Mutating a minibinder against a DNA primase/nucleoside triphosphatase C-terminal domain

The target was a DNA primase/nucleoside triphosphatase C-terminal domain-containing protein, with this sequence: MQKAIAEYRAQNDWFGHFLEDKCELGASFRESSSSLYQAYRNYCIDTNEYIRSTTDFYSALENAGFKRINPKGKRFFAGLQLKTDDGDFEEFLG

The starting design was an 89-residue minibinder: SNMSPLEKIKAMIRITARKNQVSLLSFARFLKRQAEKYGKSAYGQLARMIGERLENLLLELYGDTDGEDDEEEEARKLKEIDDFVDSLQ

Predicted starting complex, target first:
């Protein structure tokens, strides 16, 4: 019972998994819409998950409460930013 | 390798640009953090100059669109990124 429920929730919480693994939340953060979708696609490829459309992905962002903002005509969502990992870059630069 | 910091930065820009825009954005943000870490040193000033200019270029290339580029648009953006790298002193 618990395994089946957890697997059902996991299959239906595709957006929550992306947020938890790839994003930092914060009231002062913002991230461009195109970078968010590309990061989402990369995440799906890396995890062998079905890639949902831009329409579905951006709707999920809005439904979760992240608002579109358009400073200077650039398309962002407020309230989050992508996580970064500097390790490989530091190693390459020496 | 005897590559200078500038040569290493240029190489990484080309590598990450060919992966995807998120990889390149991550590197631009990494350079800005390196600039904070190394301050007014020659490396710190180089990292700040390139990181700021690169993030601005990425905002111009990707910031007013949603979703995916077609193949022609992607090639055009890669050309602009390569031209940016070629302009670095």
């Amino acid at each position: 019972m618990q395994k089946a429920i957890a697997e059902y929730r996991a299959q239906n919480d595709w957006f929550g998994h992306f947020l938890e693994d790839k994003c930092e939340l914060g009231a002062s953060f913002r991230e461009s819409s195109s970078s968010l979708y590309q990061a989402y696609r990369n995440y799906c490829i890396d995890t062998n998950e079905y890639i949902r459309s831009t329409t579905d992905f951006y709707s999920a962002l809005e439904n979760a409460g992240f608002k579109r903002i358009n400073p200077k005509g650039k398309r962002f969502f407020a309230g989050l930013q992508l996580k970064t990992d500097d390790g490989d870059f530091e190693e390459f630069l020496g | 390798s005897n590559m200078s910091p500038l040569e290493k930065i240029k190489a990484m820009i080309r590598i990450t640009a060919r992966k995807n825009q998120v990889s390149l954005l991550s590197f631009a943000r990494f350079l800005k953090r390196q600039a904070e870490k190394y301050g007014k040193s020659a490396y710190g000033q180089l990292a700040r100059m390139i990181g700021e200019r690169l993030e601005n270029l990425l905002l111009e290339l990707y910031g007013d669109t949603d979703g995916e580029d077609d193949e022609e648009e992607e090639a055009r953006k890669l050309k602009e990124i390569d031209d940016f790298v070629d302009s670095l002193q």

The site had a hydrophobic side, where target F89, F92 and L93 met the binder's first two helices, with acidic target D86 and E90 alongside. Its more polar side included target S33, S34, S35 and Q38 and basic R41, K74 and R75. These faced the start of binder helix 2, the end of helix 3 and the acidic loop that followed.

All structures and binding outcomes here came from computational prediction, and none was measured in an assay. Each trial mutated the current lead, meaning the best design so far, and was compared with it.

Trial 1. Y62M replaced a tyrosine at the end of binder helix 3 whose backbone hydrogen-bonded to target S34. The mutant was a poorer predicted binder than the starting design and was dropped. Methionine kept the backbone bond and packed against target S35, but binder Q21 lost its hydrogen bonds to target S34 and S35. The aromatic ring may have helped hold this region in shape.

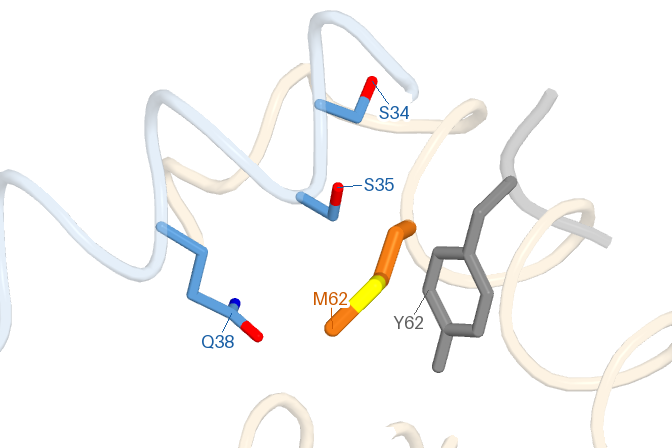
Y62M near target S34, S35 and Q38, with the old side chain in gray, the new one in orange and target residues in blue. Throughout, dashed lines are the polar contacts of just the one model drawn; the text counts only contacts that most of the models share.

Trial 2. S23A removed a hydroxyl from a helix 2 residue that only grazed target F89. This gave a better predicted binder, which became the current lead. Alanine made equally little contact, so the interface did not explain the gain. Its strong preference for helices may have steadied this segment.

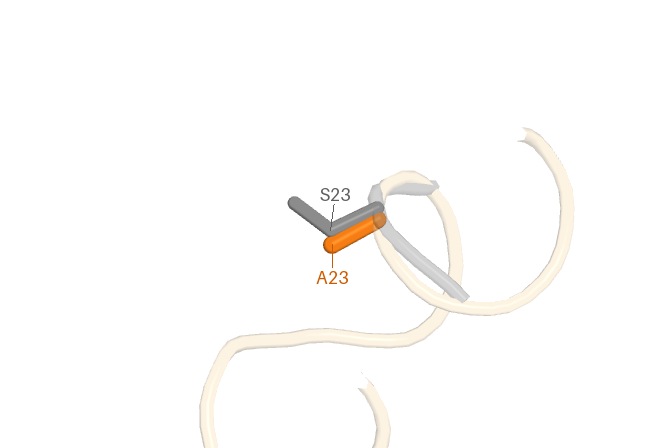
S23A, with no target residue close enough to be drawn.

Trial 3. T16L altered a helix 1 residue packed against target F89, while T65D altered a loop residue that brushed target S33, S34 and R75. The pair made a far poorer predicted binder and was discarded. Leucine still met F89, and aspartate hydrogen-bonded to target Y58, but binder M12 lost F89 and binder N20 lost target Q38. Either mutation could have shifted the fit.

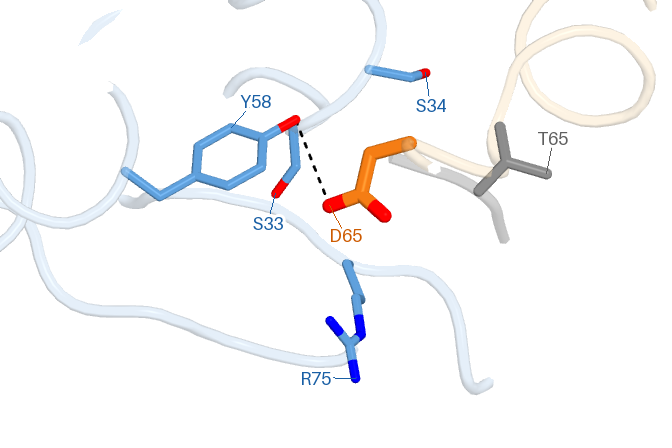
T65D with target S33, S34, Y58 and R75.

Trial 4. G63A added a methyl group just after helix 3, where glycine formed a backbone-to-backbone hydrogen bond with target R75. The result was a much poorer predicted binder. That bond disappeared, as did the one from binder D66 to target S33. Glycine can adopt backbone angles that other residues resist, and the loop probably needed that freedom to lie against the target.

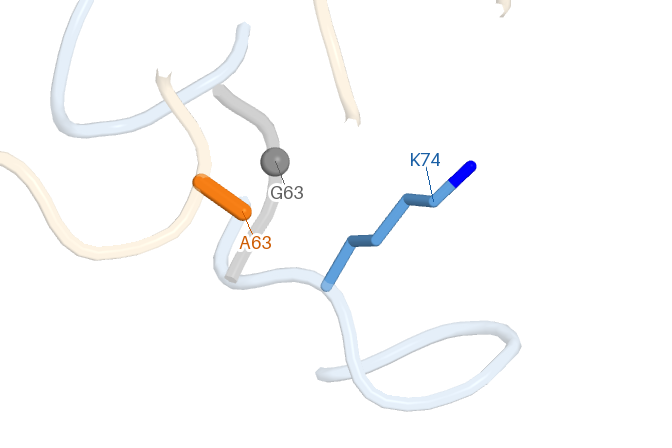
G63A beside target K74.

Trial 5. At the start of helix 2, Q21R replaced a glutamine that hydrogen-bonded to target S34 and S35 and packed against S34 and Q38. The current lead stayed, as this was a poorer predicted binder. Arginine retained only the bond to S34, and neighboring binder N20 and V22 also lost contacts. The long, charged side chain seemed to fit this polar patch less well than glutamine's amide.

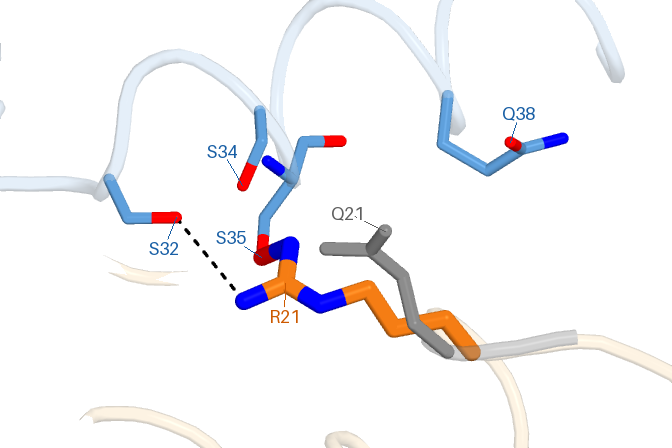
Q21R among target S32, S34, S35 and Q38.

Trial 6. M12I changed a helix 1 methionine that lay against target F89 and F92. It produced a far poorer predicted binder, with no reliable placement on the target. Both residues are hydrophobic, but isoleucine branches close to the backbone and may have lacked the reach and flexibility to settle against the two rings.

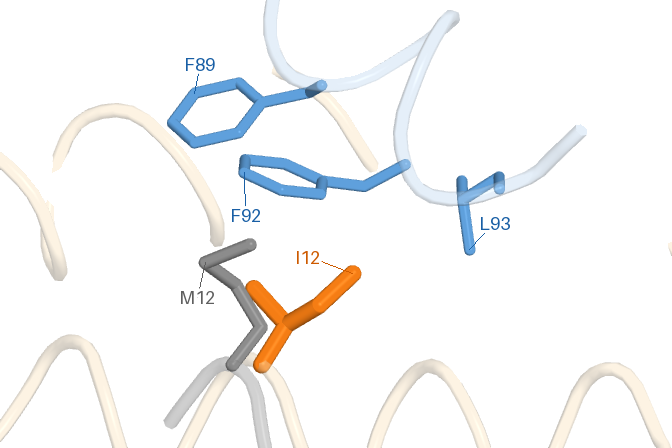
M12I with target F89, F92 and L93.

Trial 7. R48E and N56D changed two helix 3 residues, neither in steady contact with the target. Together they made a better predicted binder, and both joined S23A in the current lead. The new residues also stayed clear of the target, so contacts offered no explanation. The added negative charge may have affected the binder's own fold or its long-range attraction to the target's basic patch, but the two mutations were never separated.

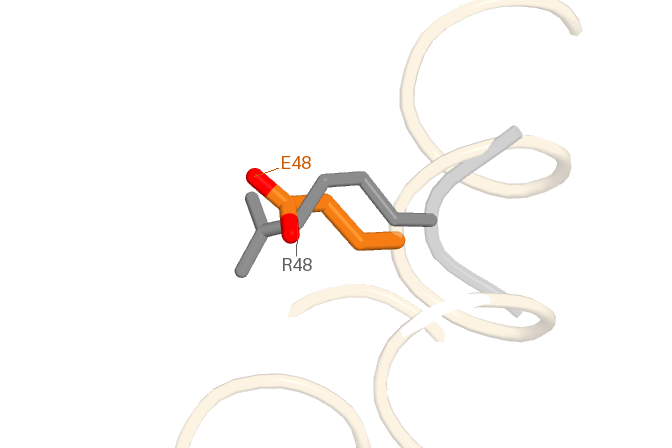
R48E, with no target residue near enough to be shown.

Trial 8. Q21N shortened by one carbon the glutamine that, in the current lead, packed against target S34 and Q38. This was a much poorer predicted binder. Asparagine scarcely reached Q38, and binder T16, N20 and V22 each lost a packing contact. Taken with Q21R, this suggested that the position needed glutamine's particular length as well as its polarity.

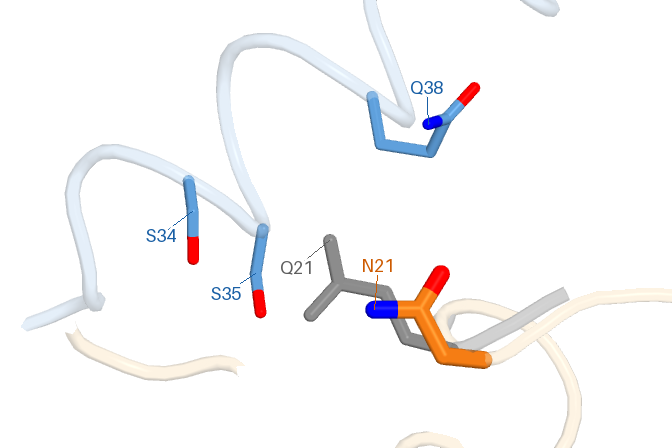
Q21N with target S34, S35 and Q38.

Trial 9. F27P put proline in the middle of helix 2, replacing a phenylalanine that rested on target F89. A far poorer predicted binder resulted, and its position on the target was uncertain. Proline removed an aromatic contact and cannot donate the backbone hydrogen bond that a helix needs, so the damage could have involved both packing and fold.

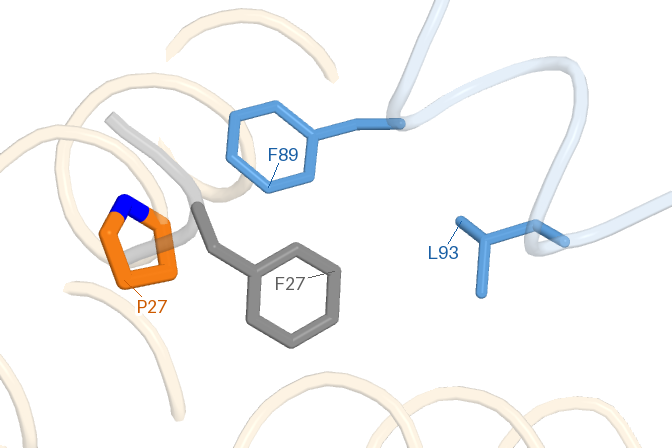
F27P near target F89 and L93.

Trial 10. T16V was combined with E68Y. Binder T16 had packed on target F89, while loop residue E68 had lain against target Y37 and R41 and formed a salt bridge with R41. The combination was a poorer predicted binder and was set aside. Valine made only faint contact with F89, and tyrosine kept the packing but gave up the salt bridge. Either loss could have accounted for the decline.

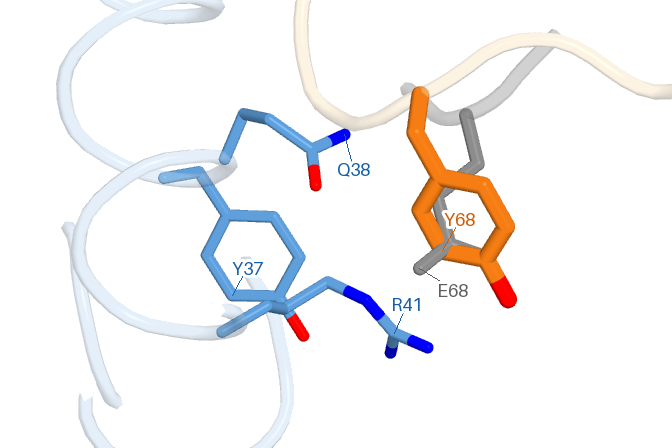
E68Y with target Y37, Q38 and R41.

Trial 11. R33E reversed the charge of a helix 2 residue that hydrogen-bonded to target T84 and formed a salt bridge with target D86. Predicted binding was essentially unchanged, and the current lead kept arginine. Glutamate preserved the T84 bond but sat near the like charge of D86, while binder K37 gained a salt bridge to target E90. The new pair may have offset the loss, or the original pair may have contributed little.

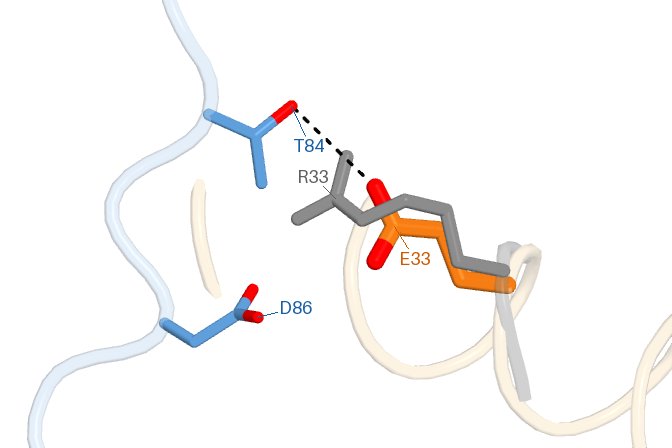
R33E beside target T84 and D86.

Trial 12. E60F replaced a helix 3 glutamate that formed a salt bridge with target K74. It yielded a poorer predicted binder and was not kept. Phenylalanine hardly met the lysine, so the mutation apparently gave up a favorable charge without gaining useful packing.

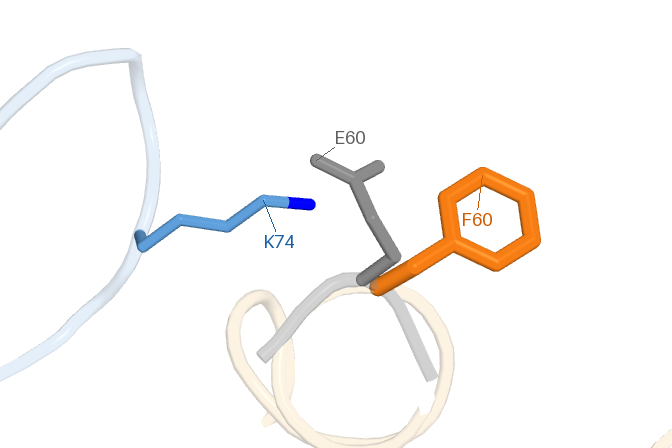
E60F beside target K74.

Trial 13. V22Q and L25S made two helix 2 positions polar. Valine had nestled against target S35, Q38, A39 and L82, whereas leucine had only skimmed target E31 and S35. The double mutant was a far poorer predicted binder. Glutamine kept just the A39 contact, and serine remained marginal. Losing valine's compact fit was a plausible cause, although removing leucine could also have weakened the binder's own packing.

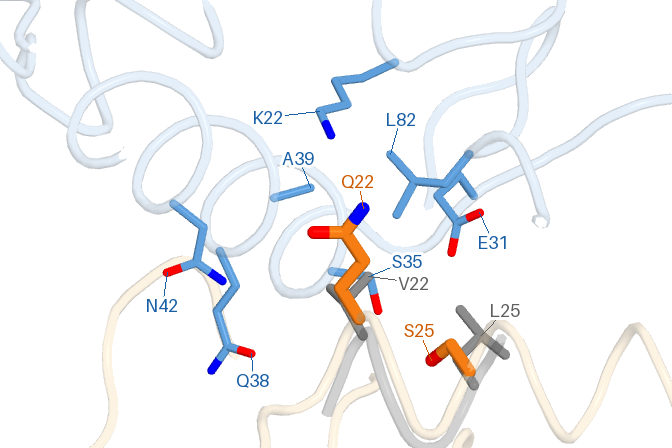
V22Q and L25S with target residues including E31, S35, Q38, A39 and L82.

Trial 14. S26N enlarged a helix 2 serine that packed against target F89. A better predicted binder emerged, and the mutation was carried into the current lead. Asparagine kept F89 and also reached target D85, while binder R33 packed on target T84 and binder K37 paired with target E90. A somewhat longer polar side chain appeared to suit this border between aromatic and acidic surface.

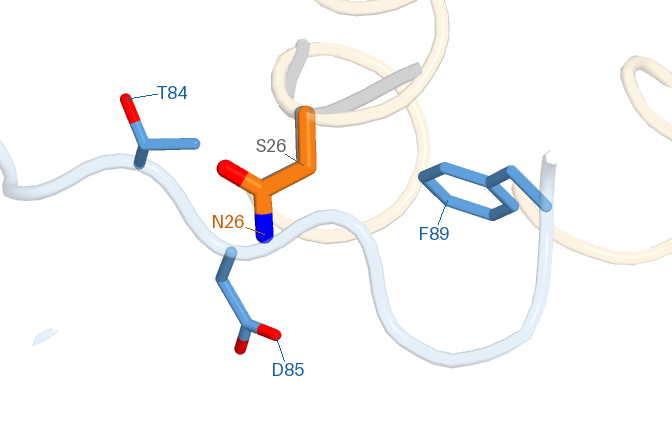
S26N with target T84, D85 and F89.

Trial 15. L25N changed the leucine that lightly touched target E31 and S35, and D64S changed a loop residue whose backbone hydrogen-bonded to target R75. The pair was rejected as a much poorer predicted binder. Asparagine stayed marginal, while serine kept the backbone bond and added a hydrogen bond to target K74. However, binder N20 and Q21 lost target Q38, and binder V22 lost target S35. Both polar replacements of L25 had now accompanied large declines, hinting at a structural role, though neither was tried alone.

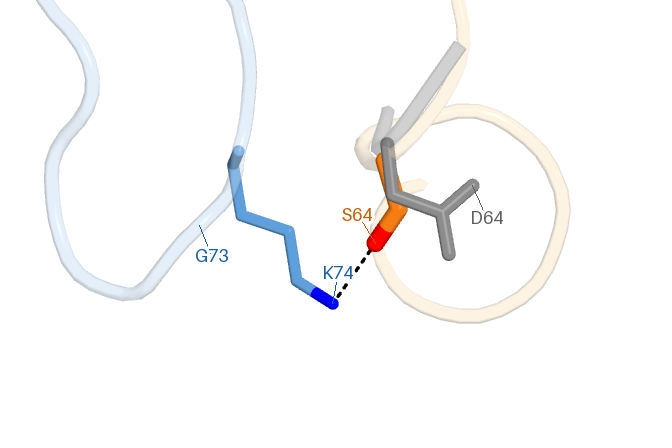
D64S near target G73 and K74.

Trial 16. M12S shrank the methionine lying on target F89 and F92, and F30Y added a hydroxyl to the helix 2 ring that contacted target D86, F89, E90 and L93. These made a far poorer predicted binder. Serine lost F89 and barely reached F92. Tyrosine met F92 and hydrogen-bonded to the backbone of E90, but both it and binder K8 lost target L93. The hydrophobic cluster seemed to have rearranged, and neither mutation could be singled out.

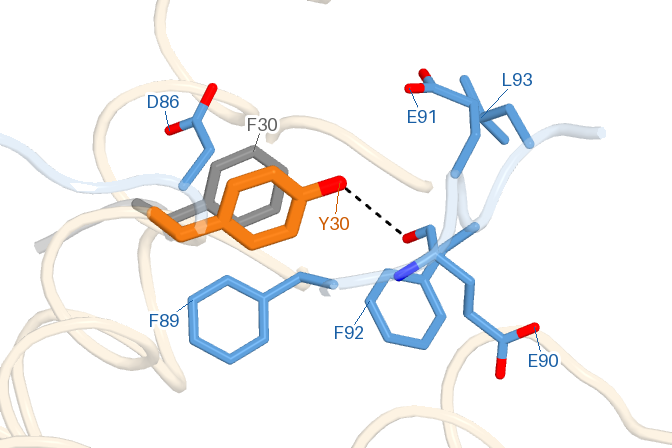
F30Y with target D86, F89, E90, E91, F92 and L93.

Trial 17. G63E placed an acidic side chain on the glycine whose backbone bonded to target R75. It was a much poorer predicted binder. The bond was lost, and glutamate only brushed target K74, although binder E60 formed a salt bridge with that lysine. As with alanine, the likely problem was backbone geometry, which a complementary charge could not repair.

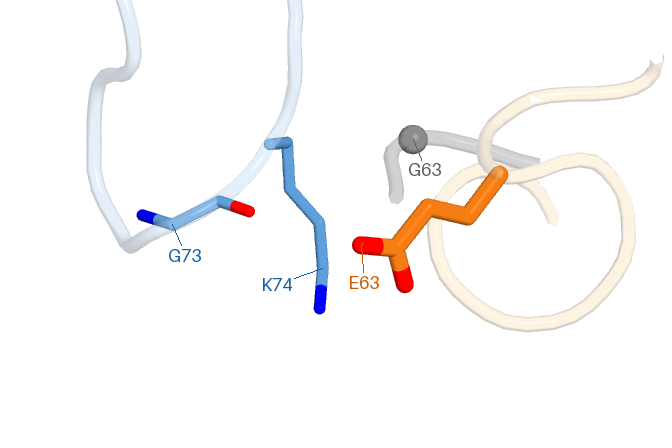
G63E near target G73 and K74.

Trial 18. F30K replaced the ring packed against target D86, F89, E90 and L93, while G63Y replaced the glycine bonded to target R75. The outcome was a far poorer predicted binder with no dependable bound arrangement. Lysine put a charge into a hydrophobic cluster, and tyrosine put bulk where even alanine had been costly. Either might have been enough.

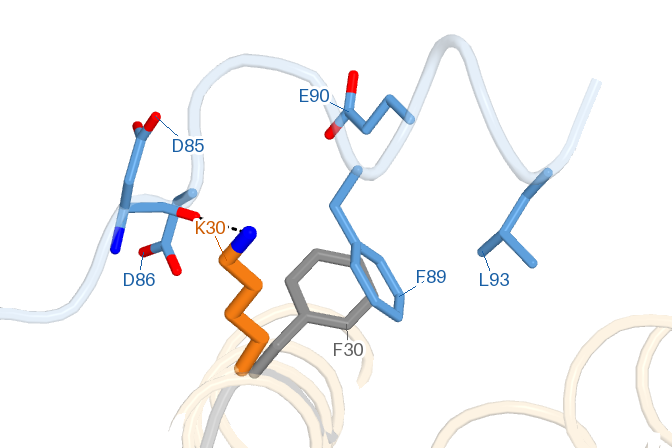
F30K with target D85, D86, F89, E90 and L93.

The best design overall came from trial 14 and carried S23A, S26N, R48E and N56D. It was a far better predicted binder than the starting design, with a confidently modelled interface.

Its sequence was: SNMSPLEKIKAMIRITARKNQVALLNFARFLKRQAEKYGKSAYGQLAEMIGERLEDLLLELYGDTDGEDDEEEEARKLKEIDDFVDSLQ

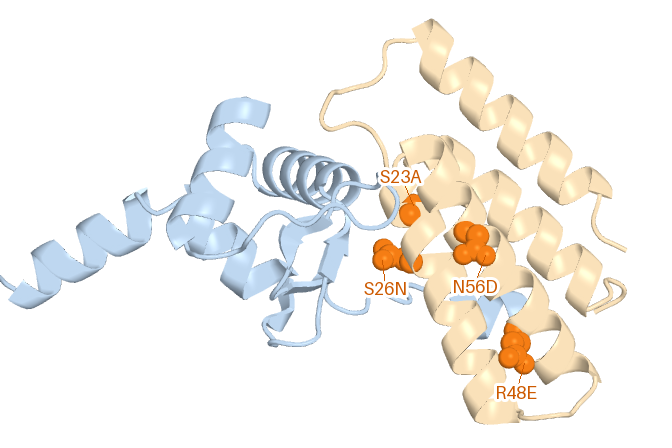
The final complex, with the target in pale blue, the binder in pale orange and side chains that differ from the start as orange spheres.

Against target F89, F92 and L93, the predictions favored a flexible methionine at binder position 12 and phenylalanines at 27 and 30, supported by K8 and T16. Nearby, they preferred alanine at 23 and asparagine at 26, where it could reach target D85. Against target S34, S35 and Q38, they favored glutamine at 21, tyrosine at 62 and, on evidence from a paired mutation, a compact valine at 22.

At the target's basic patch, the predictions favored glycine at binder position 63 for backbone pairing with target R75, with acidic residues around it. Binder D66 paired with target R68 and R75, and binder E68 with target R41. Glutamate was preferred to phenylalanine at 60, though its salt bridge did not persist in the final model. Acidic residues at 48 and 56 helped as a pair without steady target contact, while position 33 tolerated either charge.

The predictions argued against any side chain at 63, proline within helix 2, isoleucine at 12 and a longer or shorter residue at 21, and less conclusively against polar residues at 25. They also gave little reward for a new hydrogen bond when it came with lost packing around target Q38, F89 or L93.